# Redesigning a minibinder against an Albugo ferredoxin

The target was a 2Fe-2S ferredoxin from Albugo, or possibly one domain of it: MWHRSVHINFKNPDDTIAQVKAHTGMSILEVAHQNEIELEGACESSMACSTCHVILEDDVYESLEPACEDEEDMLDMAFGLTDTSRLGCQVIVNKEMEGTTVSHLLSEILV

The starting design was a 70-residue minibinder: SERARLSREIAMLLTMLLRLQNENMSAIARERVASGRERAAIRAEKARLKREFHRILRRFEEAKRMRAAQ

A model of the two together, with the target as the first chain:
């Protein structure tokens, strides 16, 4: 088996960074859950909610296929939307992501 | 107190935002199987939900800023 893995840095809302090994072909949401990163994913079947909102670096964002209309409609209702925001369940790990940082917000409510 | 009042307002606004998110998710799902005039009506519904969400979001963010200044 020669599928590649890459190292991805998850930047948590408290500014901590967790580097994880991610296999290509997994979604960012799956990687986060397998590594105990607190990325919300209330509707793990595709694109049922915006809770897995992640923020990508420019180069990684531009390397992905554009979000489809349904993903864009979900993101329109996300807290903290940025120009490089995607749904983590729709972002598939590829080799261009080696060393990239993925940020996420708690959906929330930090009261 | 003013902090307590703002905290109650923030909670109310968050509840409204979450309801709007749920309505939007429902509209997206219904649109997948709609056609013709029904699809057009759902697209108009999504546009209205988006405008309302951002209106409430501004109030939510403002209330949080005001509480942080207390």
């Amino acid at each position: 088996m020669w599928h590649r893995s890459v190292h991805i840095n998850f930047k948590n809302p408290d500014d901590t960074i967790a580097q994880v090994k991610a296999h290509t072909g997994m979604s960012i949401l799956e990687v986060a859950h397998q590594n105990e990163i607190e990325l919300e994913g209330a509707c793990e079947s595709s694109m049922a909610c915006s809770t897995c909102h992640v923020i990508l670096e420019d180069d990684v964002y531009e390397s992905l296929e554009p979000a489809c209309e349904d993903e864009e409609d979900m993101l329109d209702m996300a807290f903290g939307l940025t120009d490089t925001s995607r749904l983590g369940c729709q972002v598939i790990v590829n080799k261009e992501m080696e060393g990239t940082t993925v940020s996420h917000l708690l959906s929330e409510i930090l009261v | 107190s003013e902090r307590a009042r703002l905290s109650r307002e923030i909670a109310m606004l968050l509840t409204m935002l979450l309801r709007l998110q749920n309505e939007n998710m429902s509209a997206i799902a219904r649109e997948r199987v709609a056609s013709g005039r029904e699809r057009a009506a759902i697209r108009a519904e999504k546009a209205r939900l988006k405008r309302e969400f951002h209106r409430i979001l501004r109030r939510f963010e403002e209330a949080k800023r005001m509480r942080a200044a207390q």

The site on the target combined an acidic helical stretch (Glu69, Asp70, Asp73 and Asp76) with nonpolar side chains, including Met74, Met77, the loop residue Phe79 and Ile109 near the C-terminus. The binder lay against it with two helices. All structures and outcomes here came from prediction, and no binding was measured. Each round mutated the working design, meaning the best sequence up to that point.

## Round 1: L14G, L20S and Q21I

In predicted binding, L14G, L20S and Q21I were a large step backward, leaving no reliable pose. On the binder's first helix, Leu14 had rested against the target's Phe79 and Ile109, Leu20 had grazed Met77, and Gln21 had hydrogen-bonded to the Met77 backbone. Glycine removes a side chain and destabilizes helices, and isoleucine's side chain cannot hydrogen-bond, so either could have contributed.

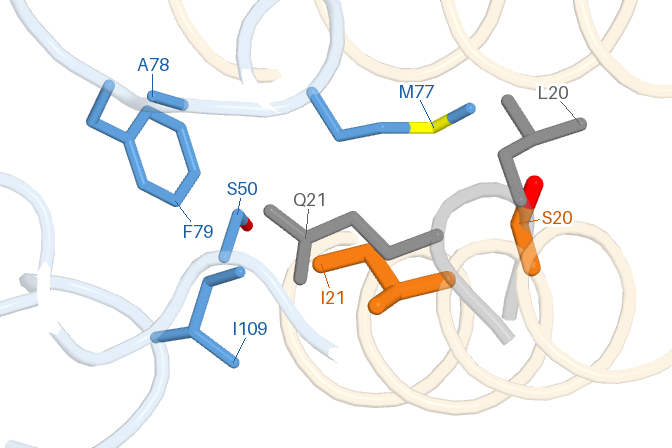
Q21I and L20S near the target's Met77 and Phe79, with old side chains in gray, new ones in orange and target residues in blue. These views use one predicted model apiece and draw its polar contacts as dashes; the description keeps to bonds found in a majority of the models.

## Round 2: M25L

M25L left the binder about as sticky as before in the prediction, and was not kept. Leucine preserved this first-helix position's contacts with the target's Cys49 and Met74, losing only Ala48, which appeared dispensable.

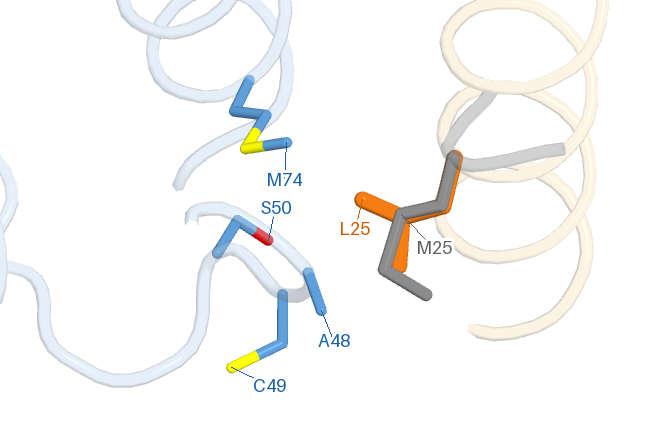
M25L beside the target's Ala48, Cys49 and Met74.

## Round 3: I28N, R32K and K50Y

When I28N, R32K and K50Y were introduced, predicted binding declined sharply and the complex could not be modelled with confidence. The binder's Ile28 had touched the target's Asp70, Asp73 and Met74, while Arg32 and the second helix's Lys50 had formed salt bridges with Asp70 and Asp76, respectively. Lysine kept the charge at 32, but the other mutations removed a nonpolar side chain and a positive charge together.

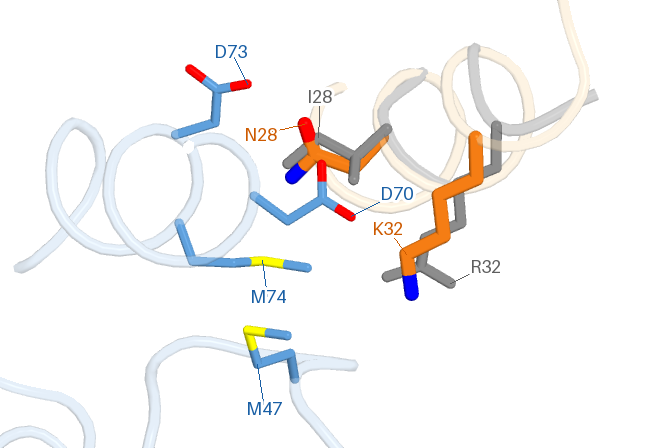
I28N and R32K, laid onto the earlier pose, near the target's Asp70, Asp73 and Met74.

## Round 4: I28N

On this prediction, I28N alone would make binding weaker. Asparagine still touched the target's Met74 and gained a hydrogen bond to the Ala48 backbone, but lost Asp70 and Asp73. The binder's Asn24 also lost its hydrogen bond. A new polar contact apparently did not repay the loss of isoleucine's snug fit.

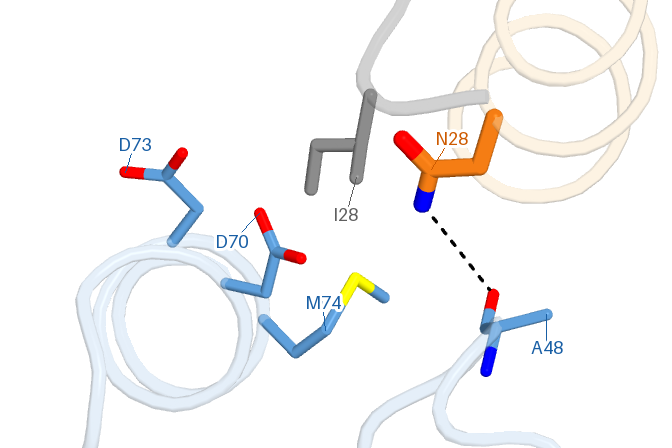
I28N among the target's Ala48, Asp70, Asp73 and Met74.

## Round 5: Q21R

In modelled binding, Q21R was a step backward. Arginine lay against the target's Met77 but gave up glutamine's hydrogen bond to that residue's backbone. Even against an acidic target, added positive charge found no salt bridge here, and the shorter, neutral amide seemed the better fit.

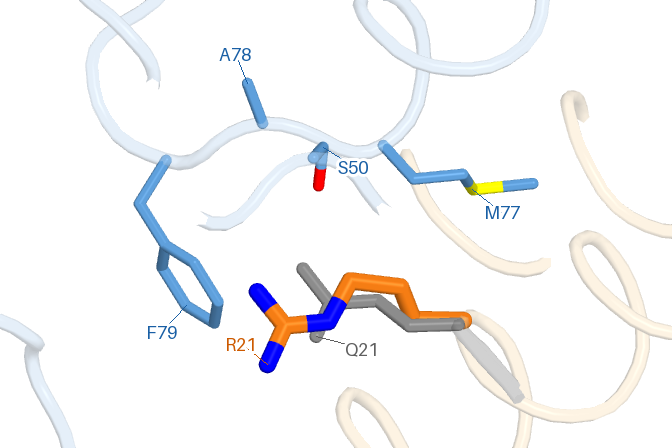
Q21R beside the target's Met77, Ala78 and Phe79.

## Round 6: L20F, R32F and H54K

L20F, R32F and H54K rendered the binder less sticky in the prediction. Phe20 only brushed the target's Met77, as leucine had. Phe32 forfeited the salt bridge to Asp70, and Lys54, on the second helix, lost histidine's hydrogen bond to the Asp76 backbone. Two polar links had gone without replacement, though their separate costs were unknown.

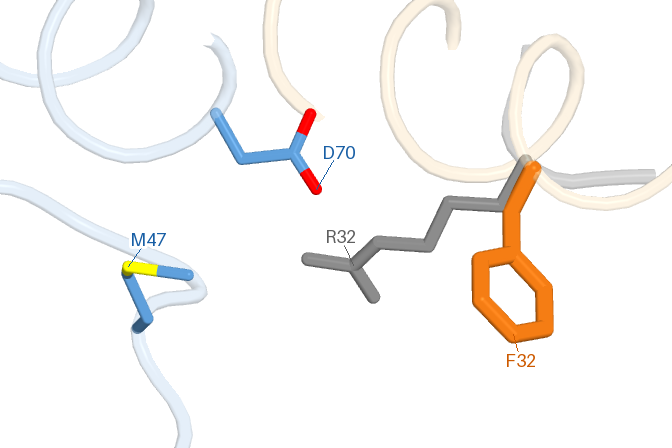
R32F near the target's Met47 and Asp70.

## Round 7: N24M

When N24M was introduced, predicted binding improved, and this variant became the working design. The first helix's Asn24 had touched the target's Met77 and hydrogen-bonded to the Asp73 backbone. Methionine gave up that bond but nestled against both Met74 and Met77, a plausible home for a flexible, nonpolar chain. The binder's Lys50 also gained contact with Met77 and a salt bridge to Asp73, so part of the benefit may have been indirect.

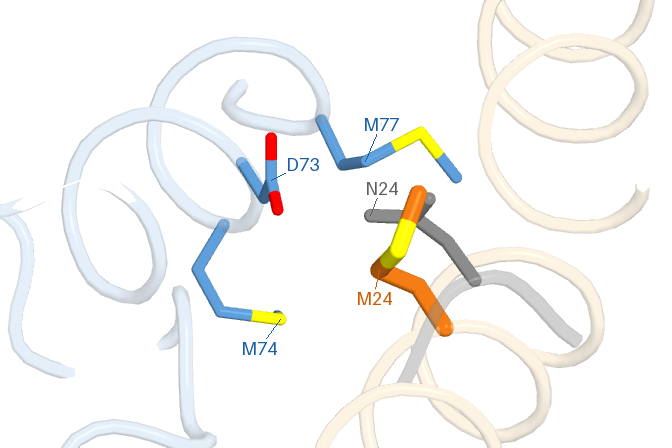
N24M beside the target's Asp73, Met74 and Met77.

## Round 8: K50R, L57A and K64F

On this prediction, K50R, L57A and K64F, all on the second helix, would make binding much weaker. Arg50 kept both salt bridges but no longer lay against the target's Asp73 and Met77. Ala57 still reached Phe79, with less side chain to offer. Phe64 traded lysine's hydrogen bonds to the Glu108 and Val111 backbones for nonpolar contact with Ile109 and Val111. Elsewhere, the binder's Arg43 lost its salt bridge to Glu69, suggesting a widespread disturbance.

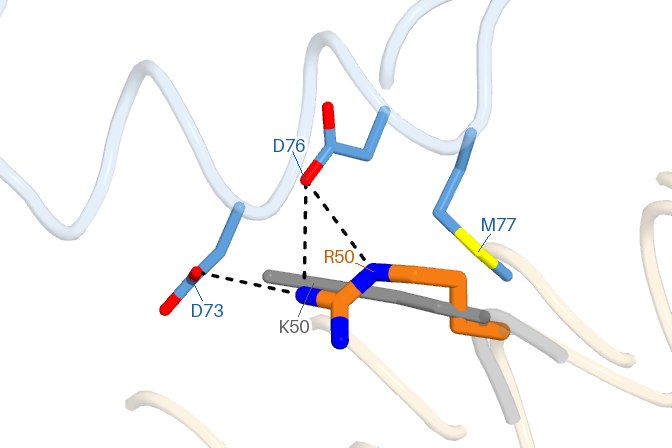
K50R near the target's Asp73, Asp76 and Met77.

## Round 9: R19D

In predicted binding, R19D was neither a gain nor a loss, and it was dropped. Neither side chain at this first-helix position made lasting contact with the target, which probably explained why reversing the charge mattered so little.

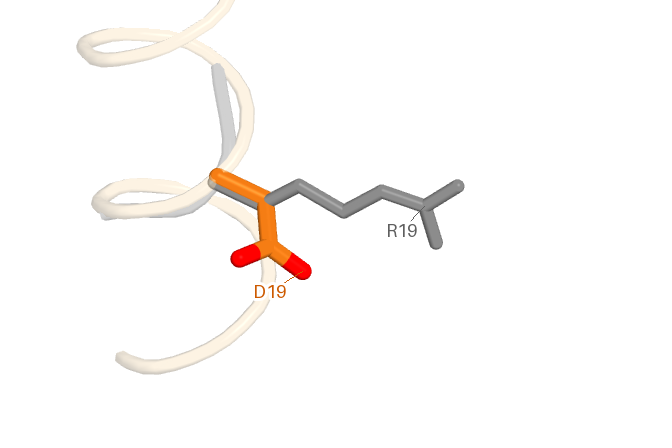
R19D, with no target residue close enough to be drawn.

## Round 10: L18F, I56L and F60W

L18F, I56L and F60W rendered the binder stickier in the prediction, and all three were carried forward. On the first helix, Leu18 had only skimmed the target's Phe79, whereas Phe18 settled against Phe79 and Leu110. On the second, Trp60 kept phenylalanine's contact with Phe79 and added Ile109. Position 56 stayed clear of the target. Larger aromatic rings plausibly covered this nonpolar patch more fully, but no mutation was tested alone.

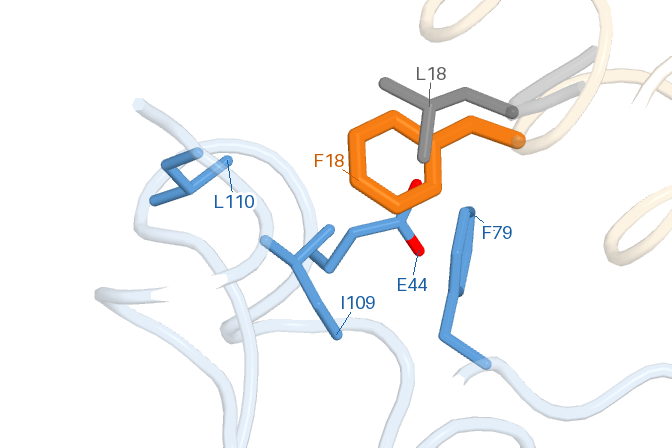
L18F beside the target's Phe79, Ile109 and Leu110.

## Round 11: K46E, F53M and R67N

When K46E, F53M and R67N were introduced, predicted binding fell steeply and no dependable pose emerged. On the second helix, Lys46 had paired with the target's Asp73, Phe53 had covered Met77 and Ala78, and Arg67 had hydrogen-bonded to the Val111 backbone. Glutamate facing aspartate would be expected to repel, although the lost ring and shorter reach at 67 could also have mattered.

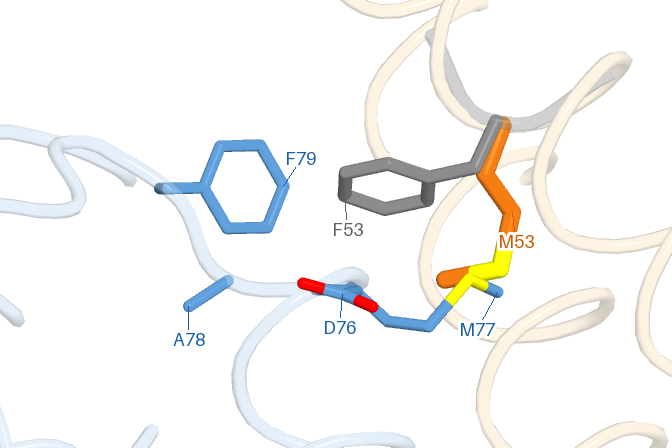
F53M, laid onto the earlier pose, near the target's Met77 and Ala78.

## Round 12: L20S, L57W and R67M

On this prediction, L20S, L57W and R67M would make binding weaker. Position 20 remained marginal, and Met67 lost the hydrogen bond to the target's Val111. Trp57 touched Phe79 as leucine had, but the binder's Trp60 lost its own contact there, hinting that two bulky rings crowded each other.

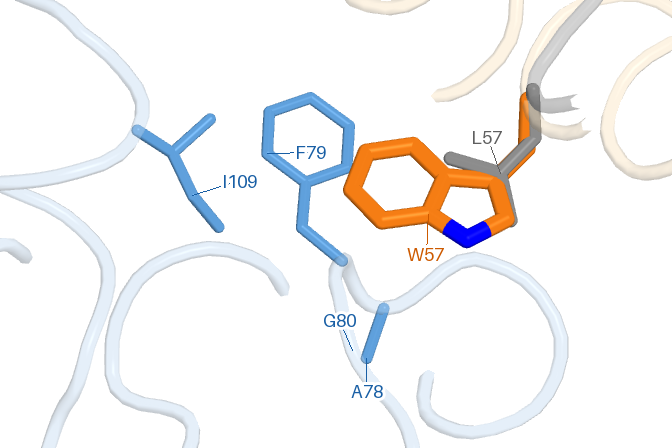
L57W near the target's Phe79 and Ile109.

## Round 13: M25K

In modelled binding, M25K was level with the working design, which was retained. Lysine kept contact with the target's Met74 but lost Met47 and Ser50. As with leucine earlier, the result suggested that contacts from position 25 to this loop counted for little.

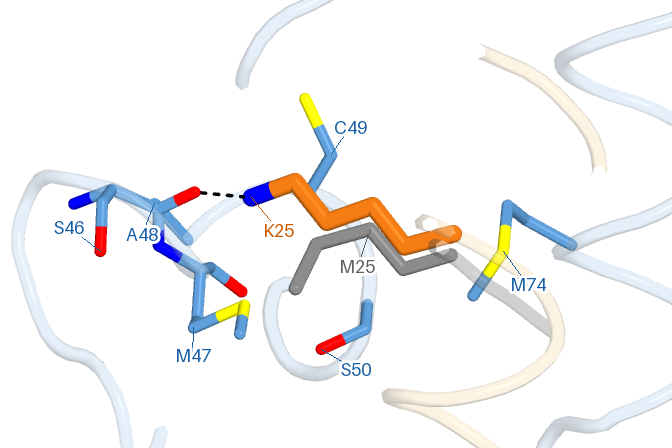
M25K near the target's Met47, Ser50 and Met74.

## Round 14: L14F, R32E and R43Y

L14F, R32E and R43Y rendered the binder far less sticky in the prediction. Phe14 added the target's Val111 to its contacts, but the binder's Phe18 lost both Phe79 and Leu110. Glu32 replaced a salt bridge with a like charge beside Asp70, and Tyr43 gave up the bridge to Glu69. Both crowding and poorer charge pairing were plausible causes.

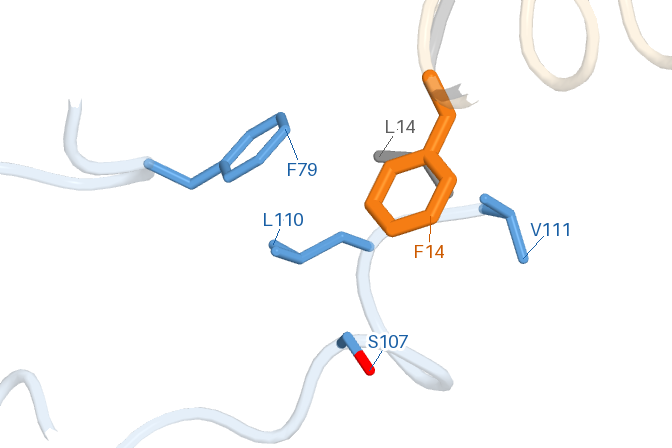
L14F near the target's Phe79, Leu110 and Val111, with the old binder laid onto the new pose.

## Round 15: M24N

When M24N restored the original residue, predicted binding declined. Asparagine regained its hydrogen bond to the target's Asp73 backbone but lost Met74, and the binder's Lys50 lost its salt bridge to Asp73. This mirrored round 7 and supported methionine's value in a second sequence background.

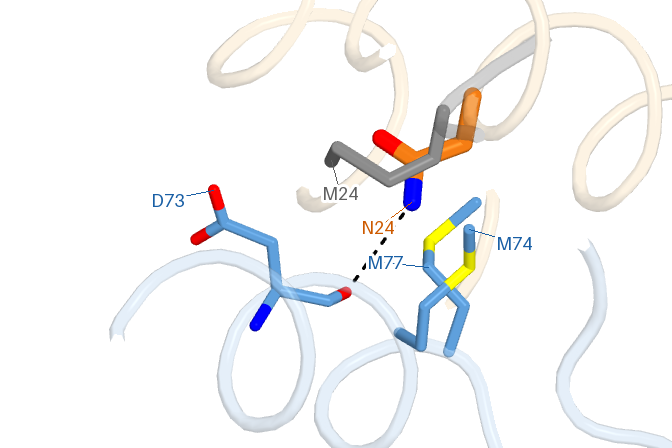
M24N beside the target's Asp73, Met74 and Met77.

## Round 16: I28K, K46H and F53M

On this prediction, I28K, K46H and F53M would make binding far weaker, with no trustworthy pose. Lys28 put a charge where isoleucine had met the target's Met74, mostly neutral histidine was a poorer partner for Asp73, and Met53 removed the ring over Met77 and Ala78. Their effects could not be separated.

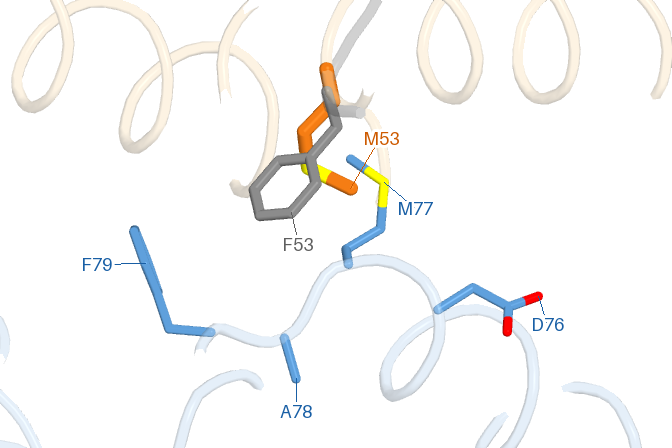
F53M, overlaid on the earlier pose, beside the target's Asp76, Met77 and Ala78.

## Round 17: K50M

In predicted binding, K50M was a large step backward, enough on its own to leave the pose uncertain. The binder's Lys50 had bridged the target's Asp73 and Asp76 while lying against Met77. Methionine offers a similar chain without the charge, so the charge was probably the crucial feature.

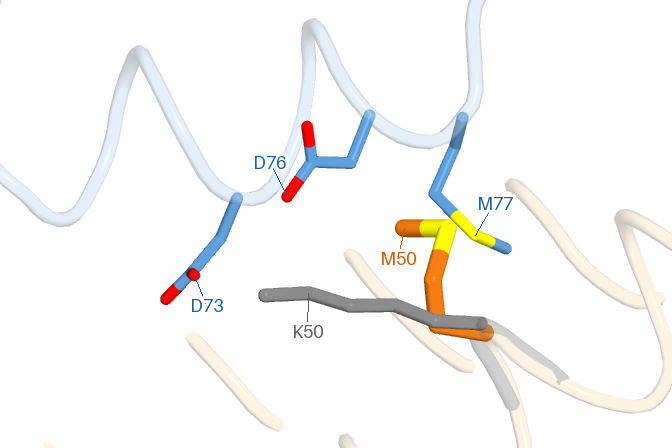
K50M, laid onto the earlier pose, near the target's Asp73, Asp76 and Met77.

## Round 18: M24L, R32Q and E62R

M24L, R32Q and E62R rendered the binder much less sticky in the prediction, and no convincing complex formed. Branched leucine may have fitted the target's Met74 and Met77 less well than methionine, and neutral Gln32 could not form a salt bridge with Asp70. The binder's Glu62 had made no lasting target contact to lose.

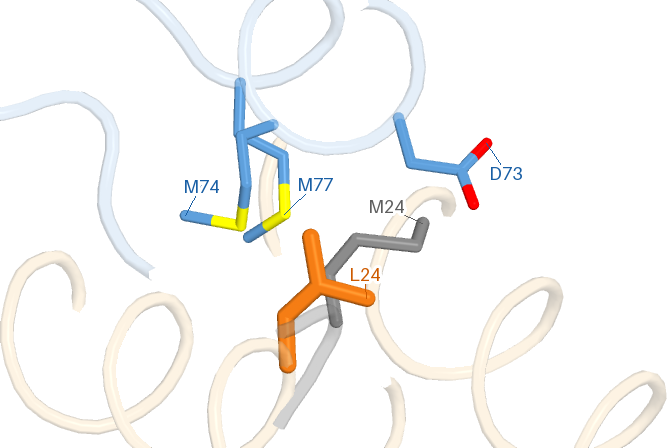
M24L near the target's Asp73, Met74 and Met77.

## Round 19: K46R, F53K and L57A

When K46R, F53K and L57A were introduced, predicted binding dropped sharply, without a credible pose. Arg46 preserved the charge that had faced the target's Asp73. However, Lys53 replaced the ring over Met77 and Ala78 with a charged chain, and Ala57 shrank a side chain that had met Phe79, probably eroding the nonpolar core of the interface.

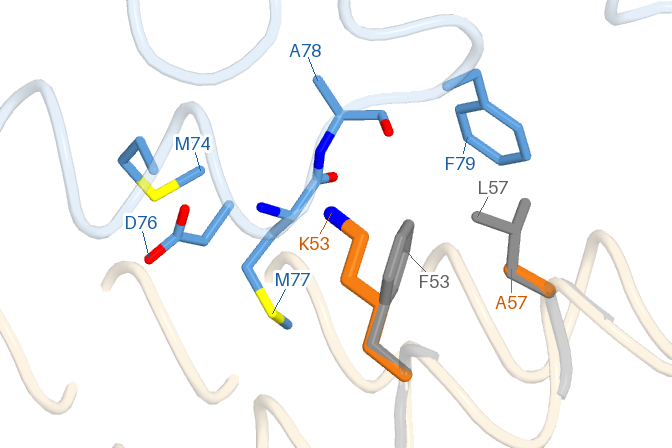
F53K and L57A, laid onto the earlier pose, near the target's Met77, Ala78 and Phe79.

## The final design

The best design overall came from round 10 and carried L18F, N24M, I56L and F60W: SERARLSREIAMLLTMLFRLQNEMMSAIARERVASGRERAAIRAEKARLKREFHRLLRRWEEAKRMRAAQ

Its predicted binding was far better than the starting design's, and its interface was modelled with confidence.

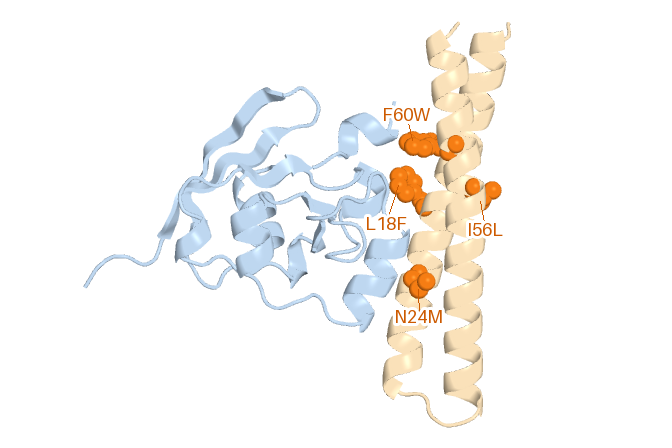
The final complex, with the target in pale blue, the binder in pale orange and the side chains that differ from the start as orange spheres.

## What this target wants from a binder

The predictions favored a nonpolar core flanked by positive charges. The binder's Met24, Ile28 and Phe53 covered the target's Met74 and Met77, while Leu14, Leu17, Phe18, Leu57 and Trp60 surrounded Phe79, some reaching Ile109 or Leu110. Larger rings at 18 and 60 were favored as part of one combination, whereas combinations enlarging 14 or 57 fared worse.

Along the target's acidic helix, the predictions favored the binder's Lys50 between Asp73 and Asp76, supported by Arg32 at Asp70, Arg43 at Glu69 and Lys46 at Asp73. Gln21, His54, Lys64 and Arg67 supplied hydrogen bonds to the target's backbone. Single mutations backed Gln21, Met24, Ile28 and Lys50, while evidence for the rest came from combinations or contacts alone. Binder positions 19 and 25 tolerated the changes tried.

The predictions argued against removing the charge at 50, placing asparagine at 24 or 28, or putting arginine at 21. Less directly, they discouraged acids facing the target's aspartates, replacing Phe53 and shrinking Leu57.